Student: The target is thioredoxin from Mycobacteriaceae: MTTQDITAERFNETIINNEIVLVDFWASWCGPCRAFAPTFAASSEKHPDVVHAKVDTEAEQQLAAAADIRSIPTLMAFKKGKLVFNQAGALPPAALEELVQKVKEFDIDAAMAEQENGQPE

The starting binder is a nanobody: QVQLVETGGGLVQAGGSLRLSCAASGNISGIDSMGWFRQAPGKQRELVAAIYSNGGTQYADSVKGRFTISRDNTKGSVYLQMNSLKPEDTAVYYCAALKRLSGGYSEEYWGRGTQVTVSS

Computed backbone of the complex, before any changes:
């Protein structure tokens, strides 16, 4: 599976309908974004069970604003519809692989049960 | 922390030319890319042209061969020469810059825009 370019209209359904989604917020004129693209693409081929979505922040300006994107690239990860990682900056290949493994291992159901008992703000 | 000011917009007849200028001021160290974007009424903003610190350029297909972006590295200025203008080029043109920060990312800075109107 390769990377998917997604629009604001498809963003929520992509997050909800897939167990794990990584999102690369990028722009074509951004040097660090272009340098990260091969790393993200390679991860998508290694992990076909993980959706690797790309959001062009120039095409999806309202989505980027709603997601509070202030720097590019920004990488987010969602598991079962919940945001579990949000960091500005590209990741080296080893760090991105580690992120994918940590998201796969993350017990989101236990974390949500703990949040219910721990009084979320 | 970076201010961008566009000049050179205006009204021009189809087939004519305009030259847009953008001056960057403030804390301009670290600016890696500069470019021009445009937004026509009822449409999304689109990249017109960008120029990188290494001299590389990028153009929208609709303007290739008619528009030329250039940069004066000593002044922190970027220019857009627009030739053979068409009514479809009517838009607000924005100057933009990406400032590279520590941590492997860039911040976006935008000018207020200048109106370009091309009459038939």
């Amino acid at each position: 599976m390769t990377t998917q370019d997604i629009t604001a209209e498809r963003f929520n359904e992509t997050i909800i309908n897939n167990e794990i989604v990584l999102v690369d917020f990028w722009a074509s004129w951004c040097g660090p974004c272009r340098a990260f693209a091969p790393t993200f693409a390679a991860s998508s081929e290694k992990h076909p069970d993980v959706v690797h979505a790309k959001v062009d922040t120039e095409a999806e300006q309202q989505l980027a604003a709603a997601a509070d994107i202030r720097s590019i690239p920004t990488l987010m990860a969602f598991k079962k519809g919940k945001l579990v990682f949000n960091q500005a900056g590209a990741l080296p290949p080893a760090a991105l692989e580690e992120l994918v493994q940590k998201v796969k291992e993350f017990d989101i159901d236990a974390a949500m049960a703990e949040q219910e008992n721990g009084q979320p703000e | 922390q970076v201010q961008l000011v566009e000049t050179g917009g205006g009204l021009v007849q189809a087939g004519g030319s305009l030259r847009l200028s953008c001056a960057a001021s403030g804390n301009i160290s670290g600016i890696d890319s500069m470019g021009w974007f445009r937004q026509a009424p009822g449409k999304q903003r689109e990249l017109v042209a960008a120029i990188y610190s290494n001299g590389g350029t990028q153009y929208a297909d609709s303007v290739k061969g008619r528009f030329t972006i250039s940069r004066d590295n000593t002044k922190g200025s970027v220019y857009l020469q627009m030739n053979s203008l068409k009514p479809e080029d009517t838009a607000v043109y924005y100057c933009a810059a990406l400032k590279r920060l520590s941590g492997g990312y860039s911040e976006e800075y935008w000018g207020r825009g200048t109106q370009v109107t091309v009459s038939s």

Where do they meet?

Tutor: The site takes in the target's A27 to P32, including W29, along with R34, T57 to Q61, R70 to P73, A88 and G89. The nanobody uses all three CDRs and some framework. Numbering runs sequentially along each chain, rather than by an antibody scheme. All structures and binding outcomes here are computed, and none has been measured. Every substitution is in the binder, and each mutant is compared with its parent, the best design so far.

Student: S33 in CDR1 lies against the target's W29 and hydrogen-bonds to its backbone. Is predicted binding with S33I tighter, looser or the same?

Tutor: Looser, with no reliable pose. Isoleucine lacks the hydroxyl, and its branched side chain may crowd the tryptophan.

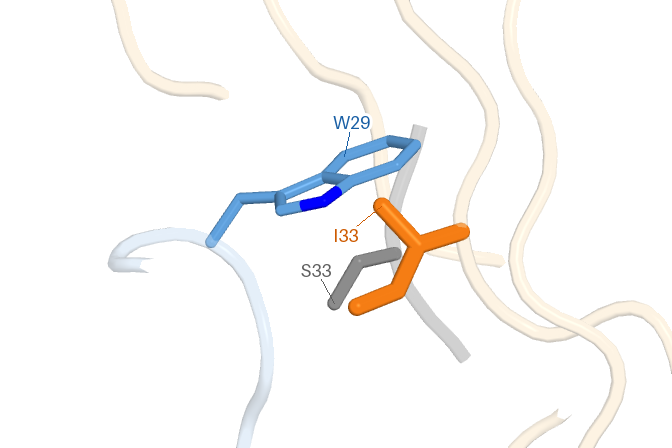
S33I beside the target's W29, with the old side chain gray, the new one orange and target residues blue. Only one of the repeated predictions is pictured each time, with dashes for its possible hydrogen bonds; the text counts only contacts that most of the models share.

Student: In CDR3, L98 touches the target's W29, C30 and I72, and S106 shares a backbone hydrogen bond with I72. Would L98I with S106E be worth keeping?

Tutor: No, predicted binding declines, and the pose is uncertain. Isoleucine's earlier branch could fit badly, or glutamate could dislike the nonpolar surroundings, but this pair can't separate the two.

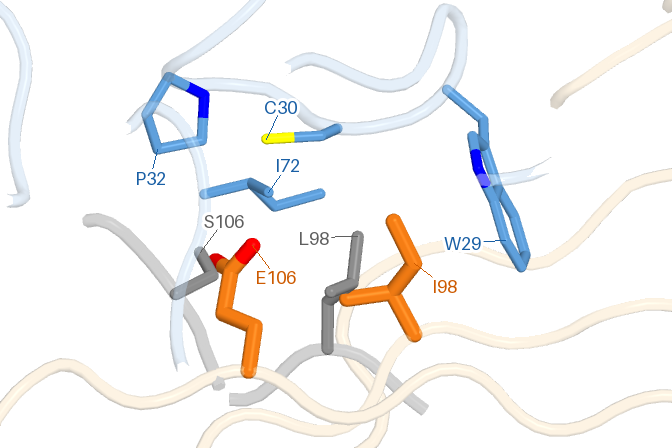
L98I and S106E with the target's W29, C30, P32 and I72.

Student: Next, S33M replaces the serine by the target's W29, and G103Y replaces a CDR3 glycine that grazes its G89. Up, down or flat in the prediction?

Tutor: Down, with no trustworthy placement. Both add bulk, and either could be responsible.

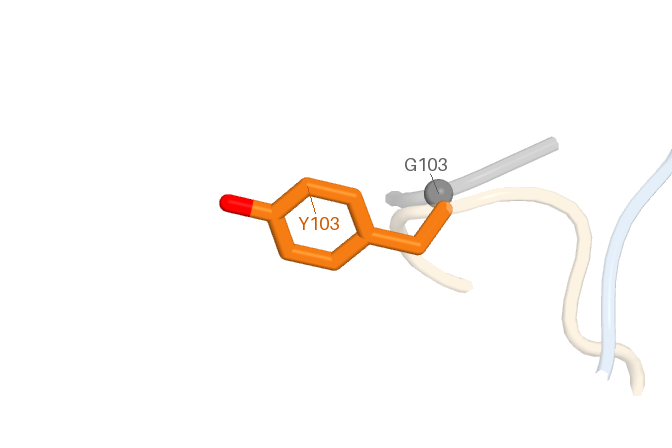
G103Y laid onto the parent's pose, with no target residue near enough to draw.

Student: S33G removes that serine's side chain, while Q58R replaces a CDR2 glutamine hydrogen-bonded to the target's S28. Is the pair expected to enhance or reduce affinity?

Tutor: Neither, so the parent stays. G33 makes no steady contact. R58 bonds to the backbone of the target's S28 but sits near its like-charged R34. The binder's Y52 leaves R34 and bonds to the target's W29 backbone, so gains and losses may cancel.

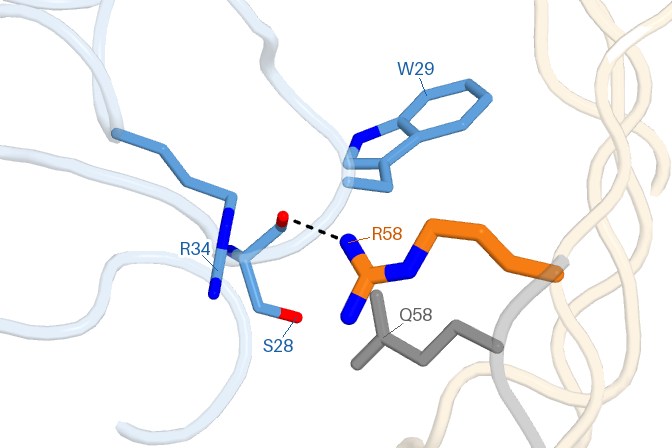
Q58R with the target's S28, W29 and R34.

Student: Q58L replaces the same glutamine, and E108R replaces a CDR3 glutamate close to the target's E58. In what direction, if any, would modelled binding move?

Tutor: Upward, and this mutant becomes the parent. L58 rests on the target's S28 and W29. R108 lies against W29, hydrogen-bonds to the target's T57 and forms a salt bridge with its E58. Turning repulsion into attraction plausibly helps, as does nonpolar cover for the tryptophan, though the shares are unknown.

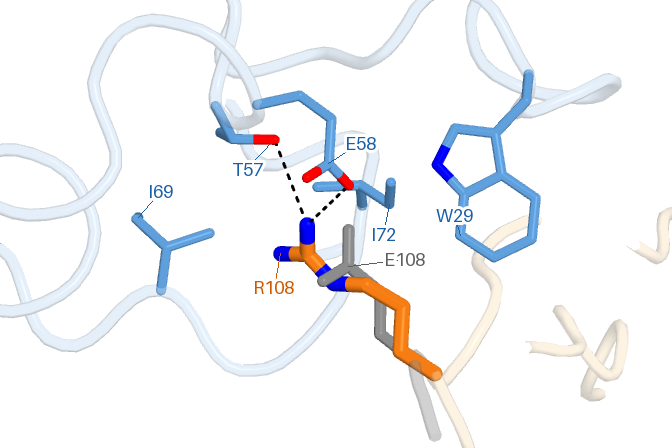
E108R with the target's W29, T57, E58, I69 and I72.

Student: A96 in CDR3 touches the target's W29, and L98 touches W29, C30 and I72. What is the predicted verdict on A96M with L98I?

Tutor: Much looser, without a dependable pose. Methionine may fill space the tryptophan needs, but L98I could contribute too.

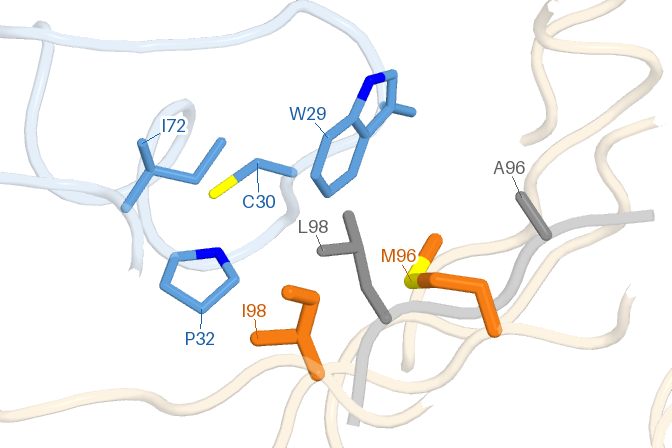
A96M and L98I with the target's W29, C30, P32 and I72.

Student: Would A96N alone, replacing that alanine against the target's W29, be worth adopting?

Tutor: No, computed binding falls sharply and no convincing complex emerges. This time position 96 is solely responsible. A larger, polar side chain probably fits poorly against the ring.

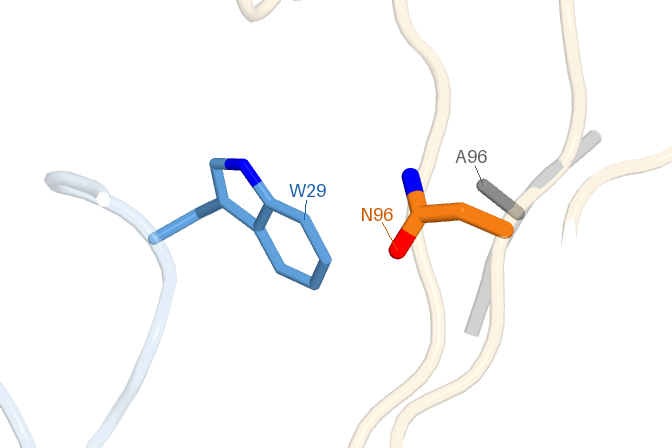
A96N beside the target's W29.

Student: S33R changes the serine at the target's W29, and Y105L changes a CDR3 tyrosine resting on its S71, A88 and G89. Does predicted binding go up, go down or stay flat?

Tutor: Far down, with the pose unresolved. Arginine fits the suspicion that bulk at 33 is unwelcome, so we learn little about leucine at 105.

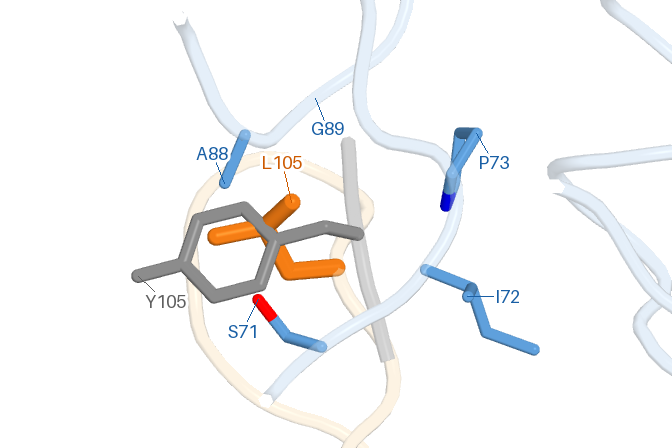
Y105L with the target's S71, I72, P73, A88 and G89.

Student: G35 in CDR1 only brushes the target's W29. Is G35S expected to enhance or reduce affinity?

Tutor: To reduce it greatly, and the binder has no clear placement. Glycine's value may be the space it leaves for the tryptophan, which even serine would invade.

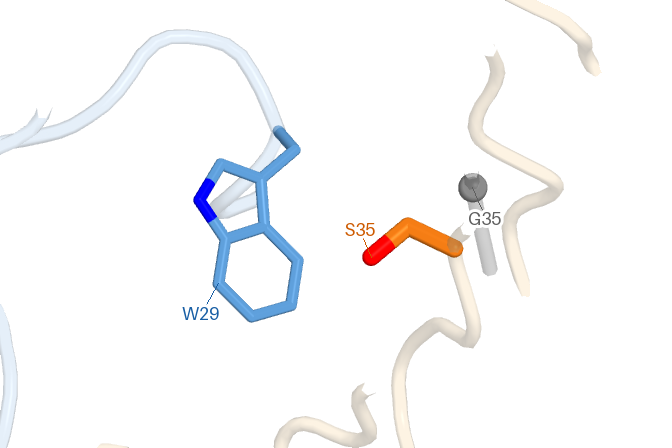
G35S beside the target's W29.

Student: G35F changes the same glycine, and S106V changes the serine whose backbone pairs with the target's I72. Which way would modelled binding move?

Tutor: Steeply downward, with no credible pose. Valine could in principle keep a backbone bond, so I suspect the phenylalanine, but the pair doesn't establish that.

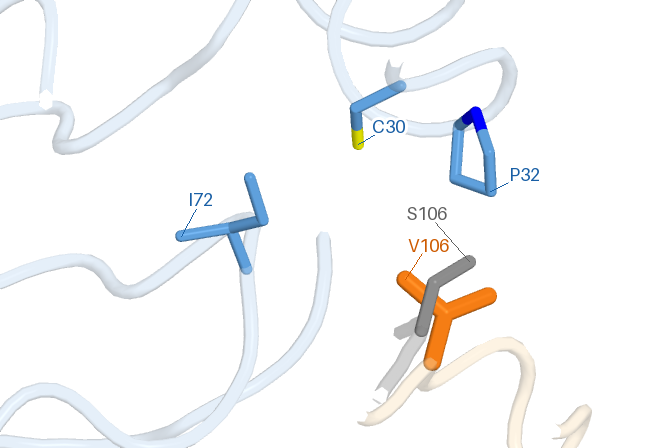
S106V with the target's C30, P32 and I72.

Student: Give me a predicted verdict on S33Y, at the serine bonded to the target's W29 backbone.

Tutor: Much looser, and the pose is unreliable. Tyrosine has a hydroxyl too, but carries it on a large ring that probably cannot fit where serine does.

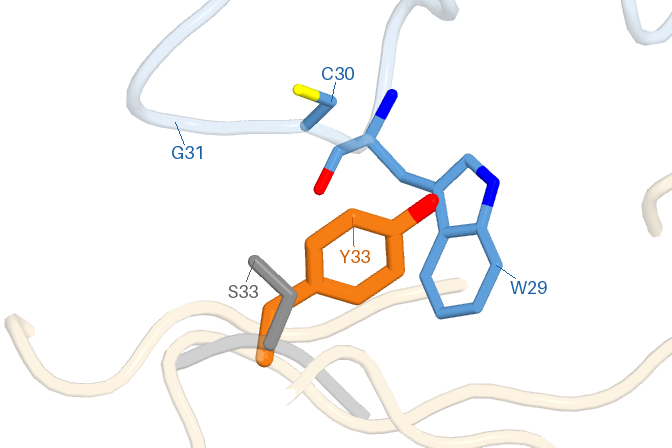
S33Y laid onto the parent's pose, with the target's W29, C30 and G31.

Student: Would G35F by itself, at the glycine bordering the target's W29, be worth keeping?

Tutor: No, predicted binding drops heavily, again without a settled pose. Phenylalanine is enough to do the damage without S106V. Like G35S, it suggests there is no room here.

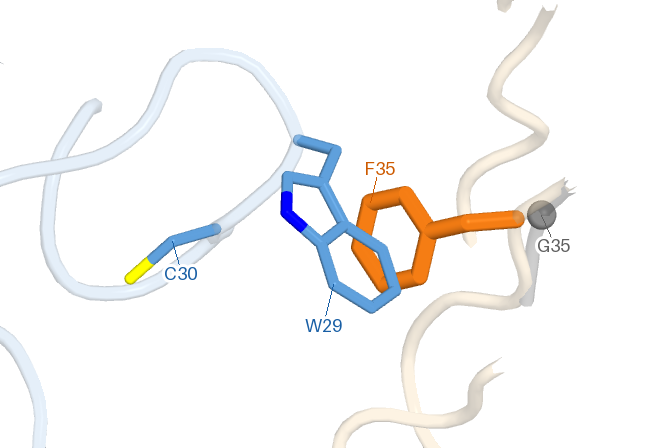
G35F laid onto the parent's pose, with the target's W29 and C30.

Student: Y105 rests on the target's S71, A88 and G89, and S106 pairs with its I72 backbone. With Y105F and S106N, is computed binding up, down or flat?

Tutor: Down. F105 keeps the tyrosine's contacts. N106 touches the target's P32 and I72, but its backbone now bonds to S71 instead. The binder's S33 and L58 also stop packing against the target's W29. The loop may have shifted unfavorably, though neither substitution is isolated.

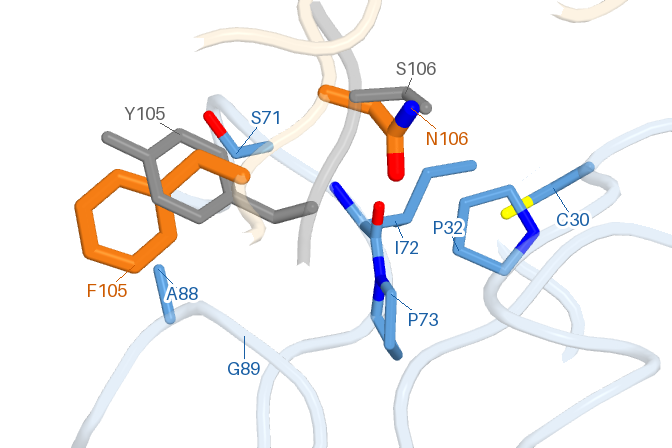
Y105F and S106N with the target's C30, P32, S71, I72, P73, A88 and G89.

Student: Y105G removes the ring lying on the target's S71, A88 and G89. Is that expected to enhance or reduce affinity?

Tutor: To enhance it greatly, giving us a new parent. G105 only skims the target, but the binder's G104 gains a backbone hydrogen bond to the target's S71. The binder's D32 now meets the target's P32 as R100 leaves it, and S33 loses its packing on W29 while keeping its hydrogen bond. Less bulk and more flexibility probably let CDR3 settle closer, so a side chain that makes contacts can still be in the way.

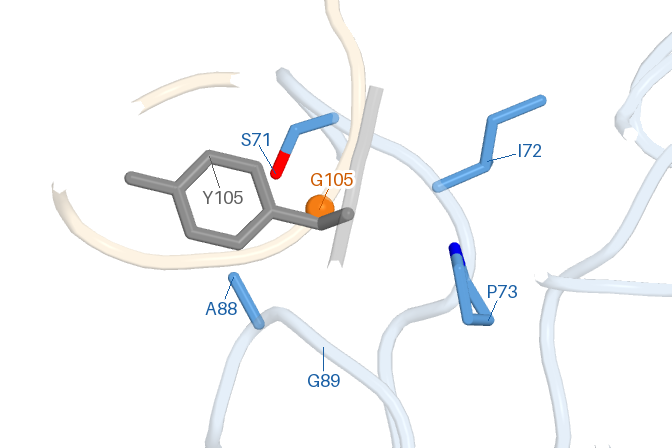
Y105G with the target's S71, I72, P73, A88 and G89.

Student: R108 touches the target's W29, bonds to T57 and pairs with E58. In what direction would R108Q move predicted binding?

Tutor: Downward. Glutamine keeps the W29 contact but loses the hydrogen bond and salt bridge. The binder's G104 and D32 also lose their new contacts. This suggests arginine's charge and reach matter, beyond simply removing the original glutamate.

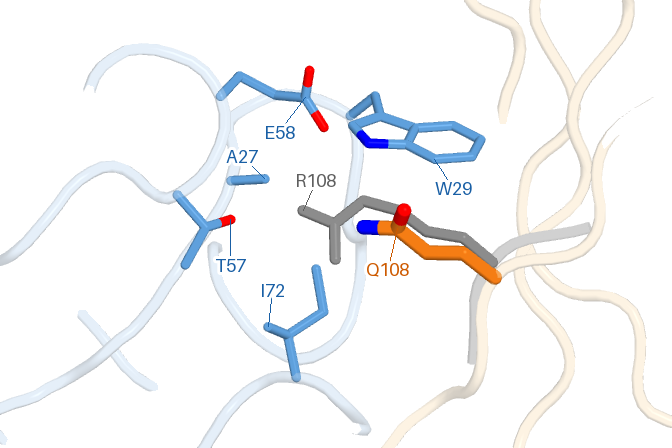
R108Q with the target's A27, W29, T57, E58 and I72.

Student: M34 in CDR1 has only a glancing contact with the target's W29. Is M34N modelled as tighter, looser or the same?

Tutor: About the same, so the parent is retained. Asparagine is just as marginal a contact. This side chain probably points away from the target, unlike its neighbors.

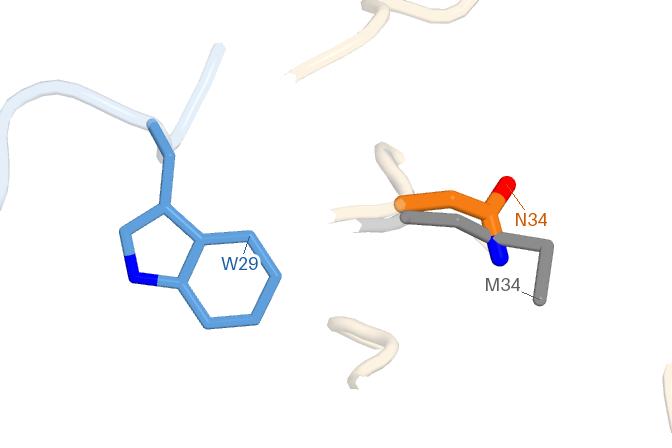
M34N near the target's W29.

Student: S33 bonds to the target's W29 backbone, and A96 touches the same residue. Would S33N with A96G be worth adopting?

Tutor: No, predicted binding declines. N33 loses the hydrogen bond and G96 hardly reaches W29. The binder's W110 gains contact with that tryptophan, but its D32 and G104 contacts go. Either substitution may loosen the fit.

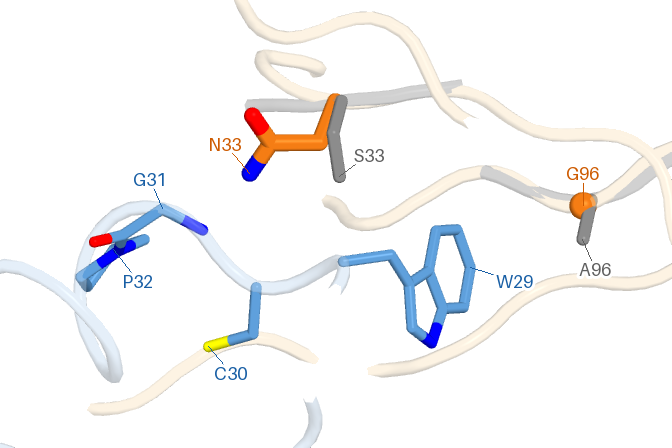
S33N and A96G with the target's W29, C30, G31 and P32.

Student: M34F changes the methionine grazing the target's W29, and R108Y changes the arginine that meets W29, T57 and E58. Up, down or flat in the prediction?

Tutor: Down. F34 remains peripheral. Y108 touches the target's W29, R70 and I72 and still bonds to T57, but the salt bridge is gone, as is the binder's G104 bond. Lost charge would agree with R108Q, though M34F may contribute.

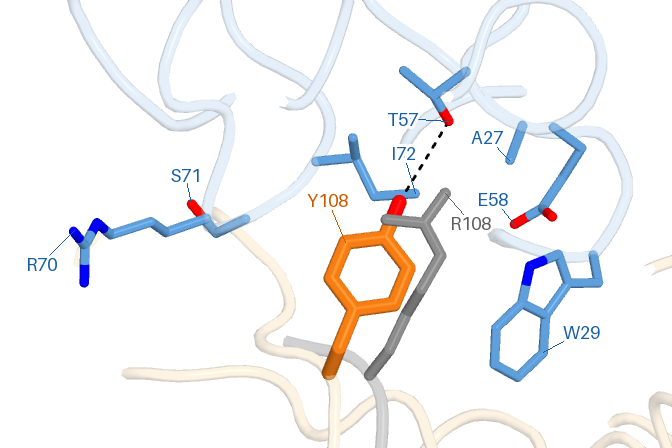
R108Y with the target's A27, W29, T57, E58, R70, S71 and I72.

Student: Which design is best overall?

Tutor: The one carrying Q58L, Y105G and E108R, which has a confidently modelled interface and is predicted to bind far better than the start: QVQLVETGGGLVQAGGSLRLSCAASGNISGIDSMGWFRQAPGKQRELVAAIYSNGGTLYADSVKGRFTISRDNTKGSVYLQMNSLKPEDTAVYYCAALKRLSGGGSERYWGRGTQVTVSS

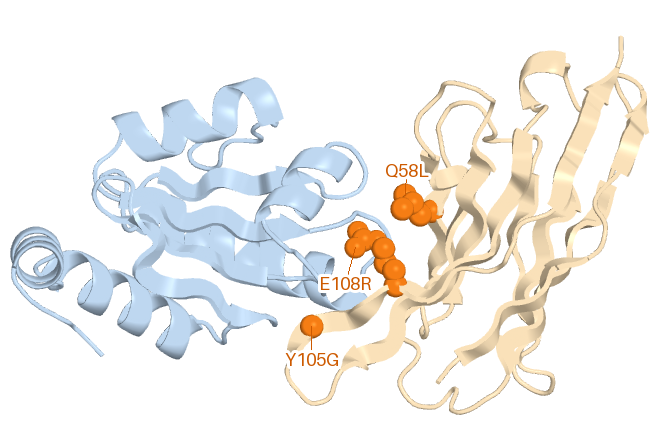
The final complex, with the target pale blue, the binder pale orange and side chains that differ from the start as orange spheres.

Student: So what does this target want from a binder?

Tutor: The predictions favor a snug pocket around the target's W29. The binder's F37, A50, Y52, L58, A96 and L98 line it, with a small residue at 33, glycine at 35 and alanine at 96 apparently leaving the ring room. They favor arginine at binder position 108 to meet the target's T57 and E58. They also favor glycine at 105, in a CDR3 whose G104 and S106 backbones bond to the target's S71 and I72.

They disfavor bulk at binder positions 33 and 96, even a small side chain at 35, the original tyrosine at 105, and giving up the positive charge at 108. Leucine at 98 and serine at 106 are sensible to keep, though neither is changed alone in any mutant.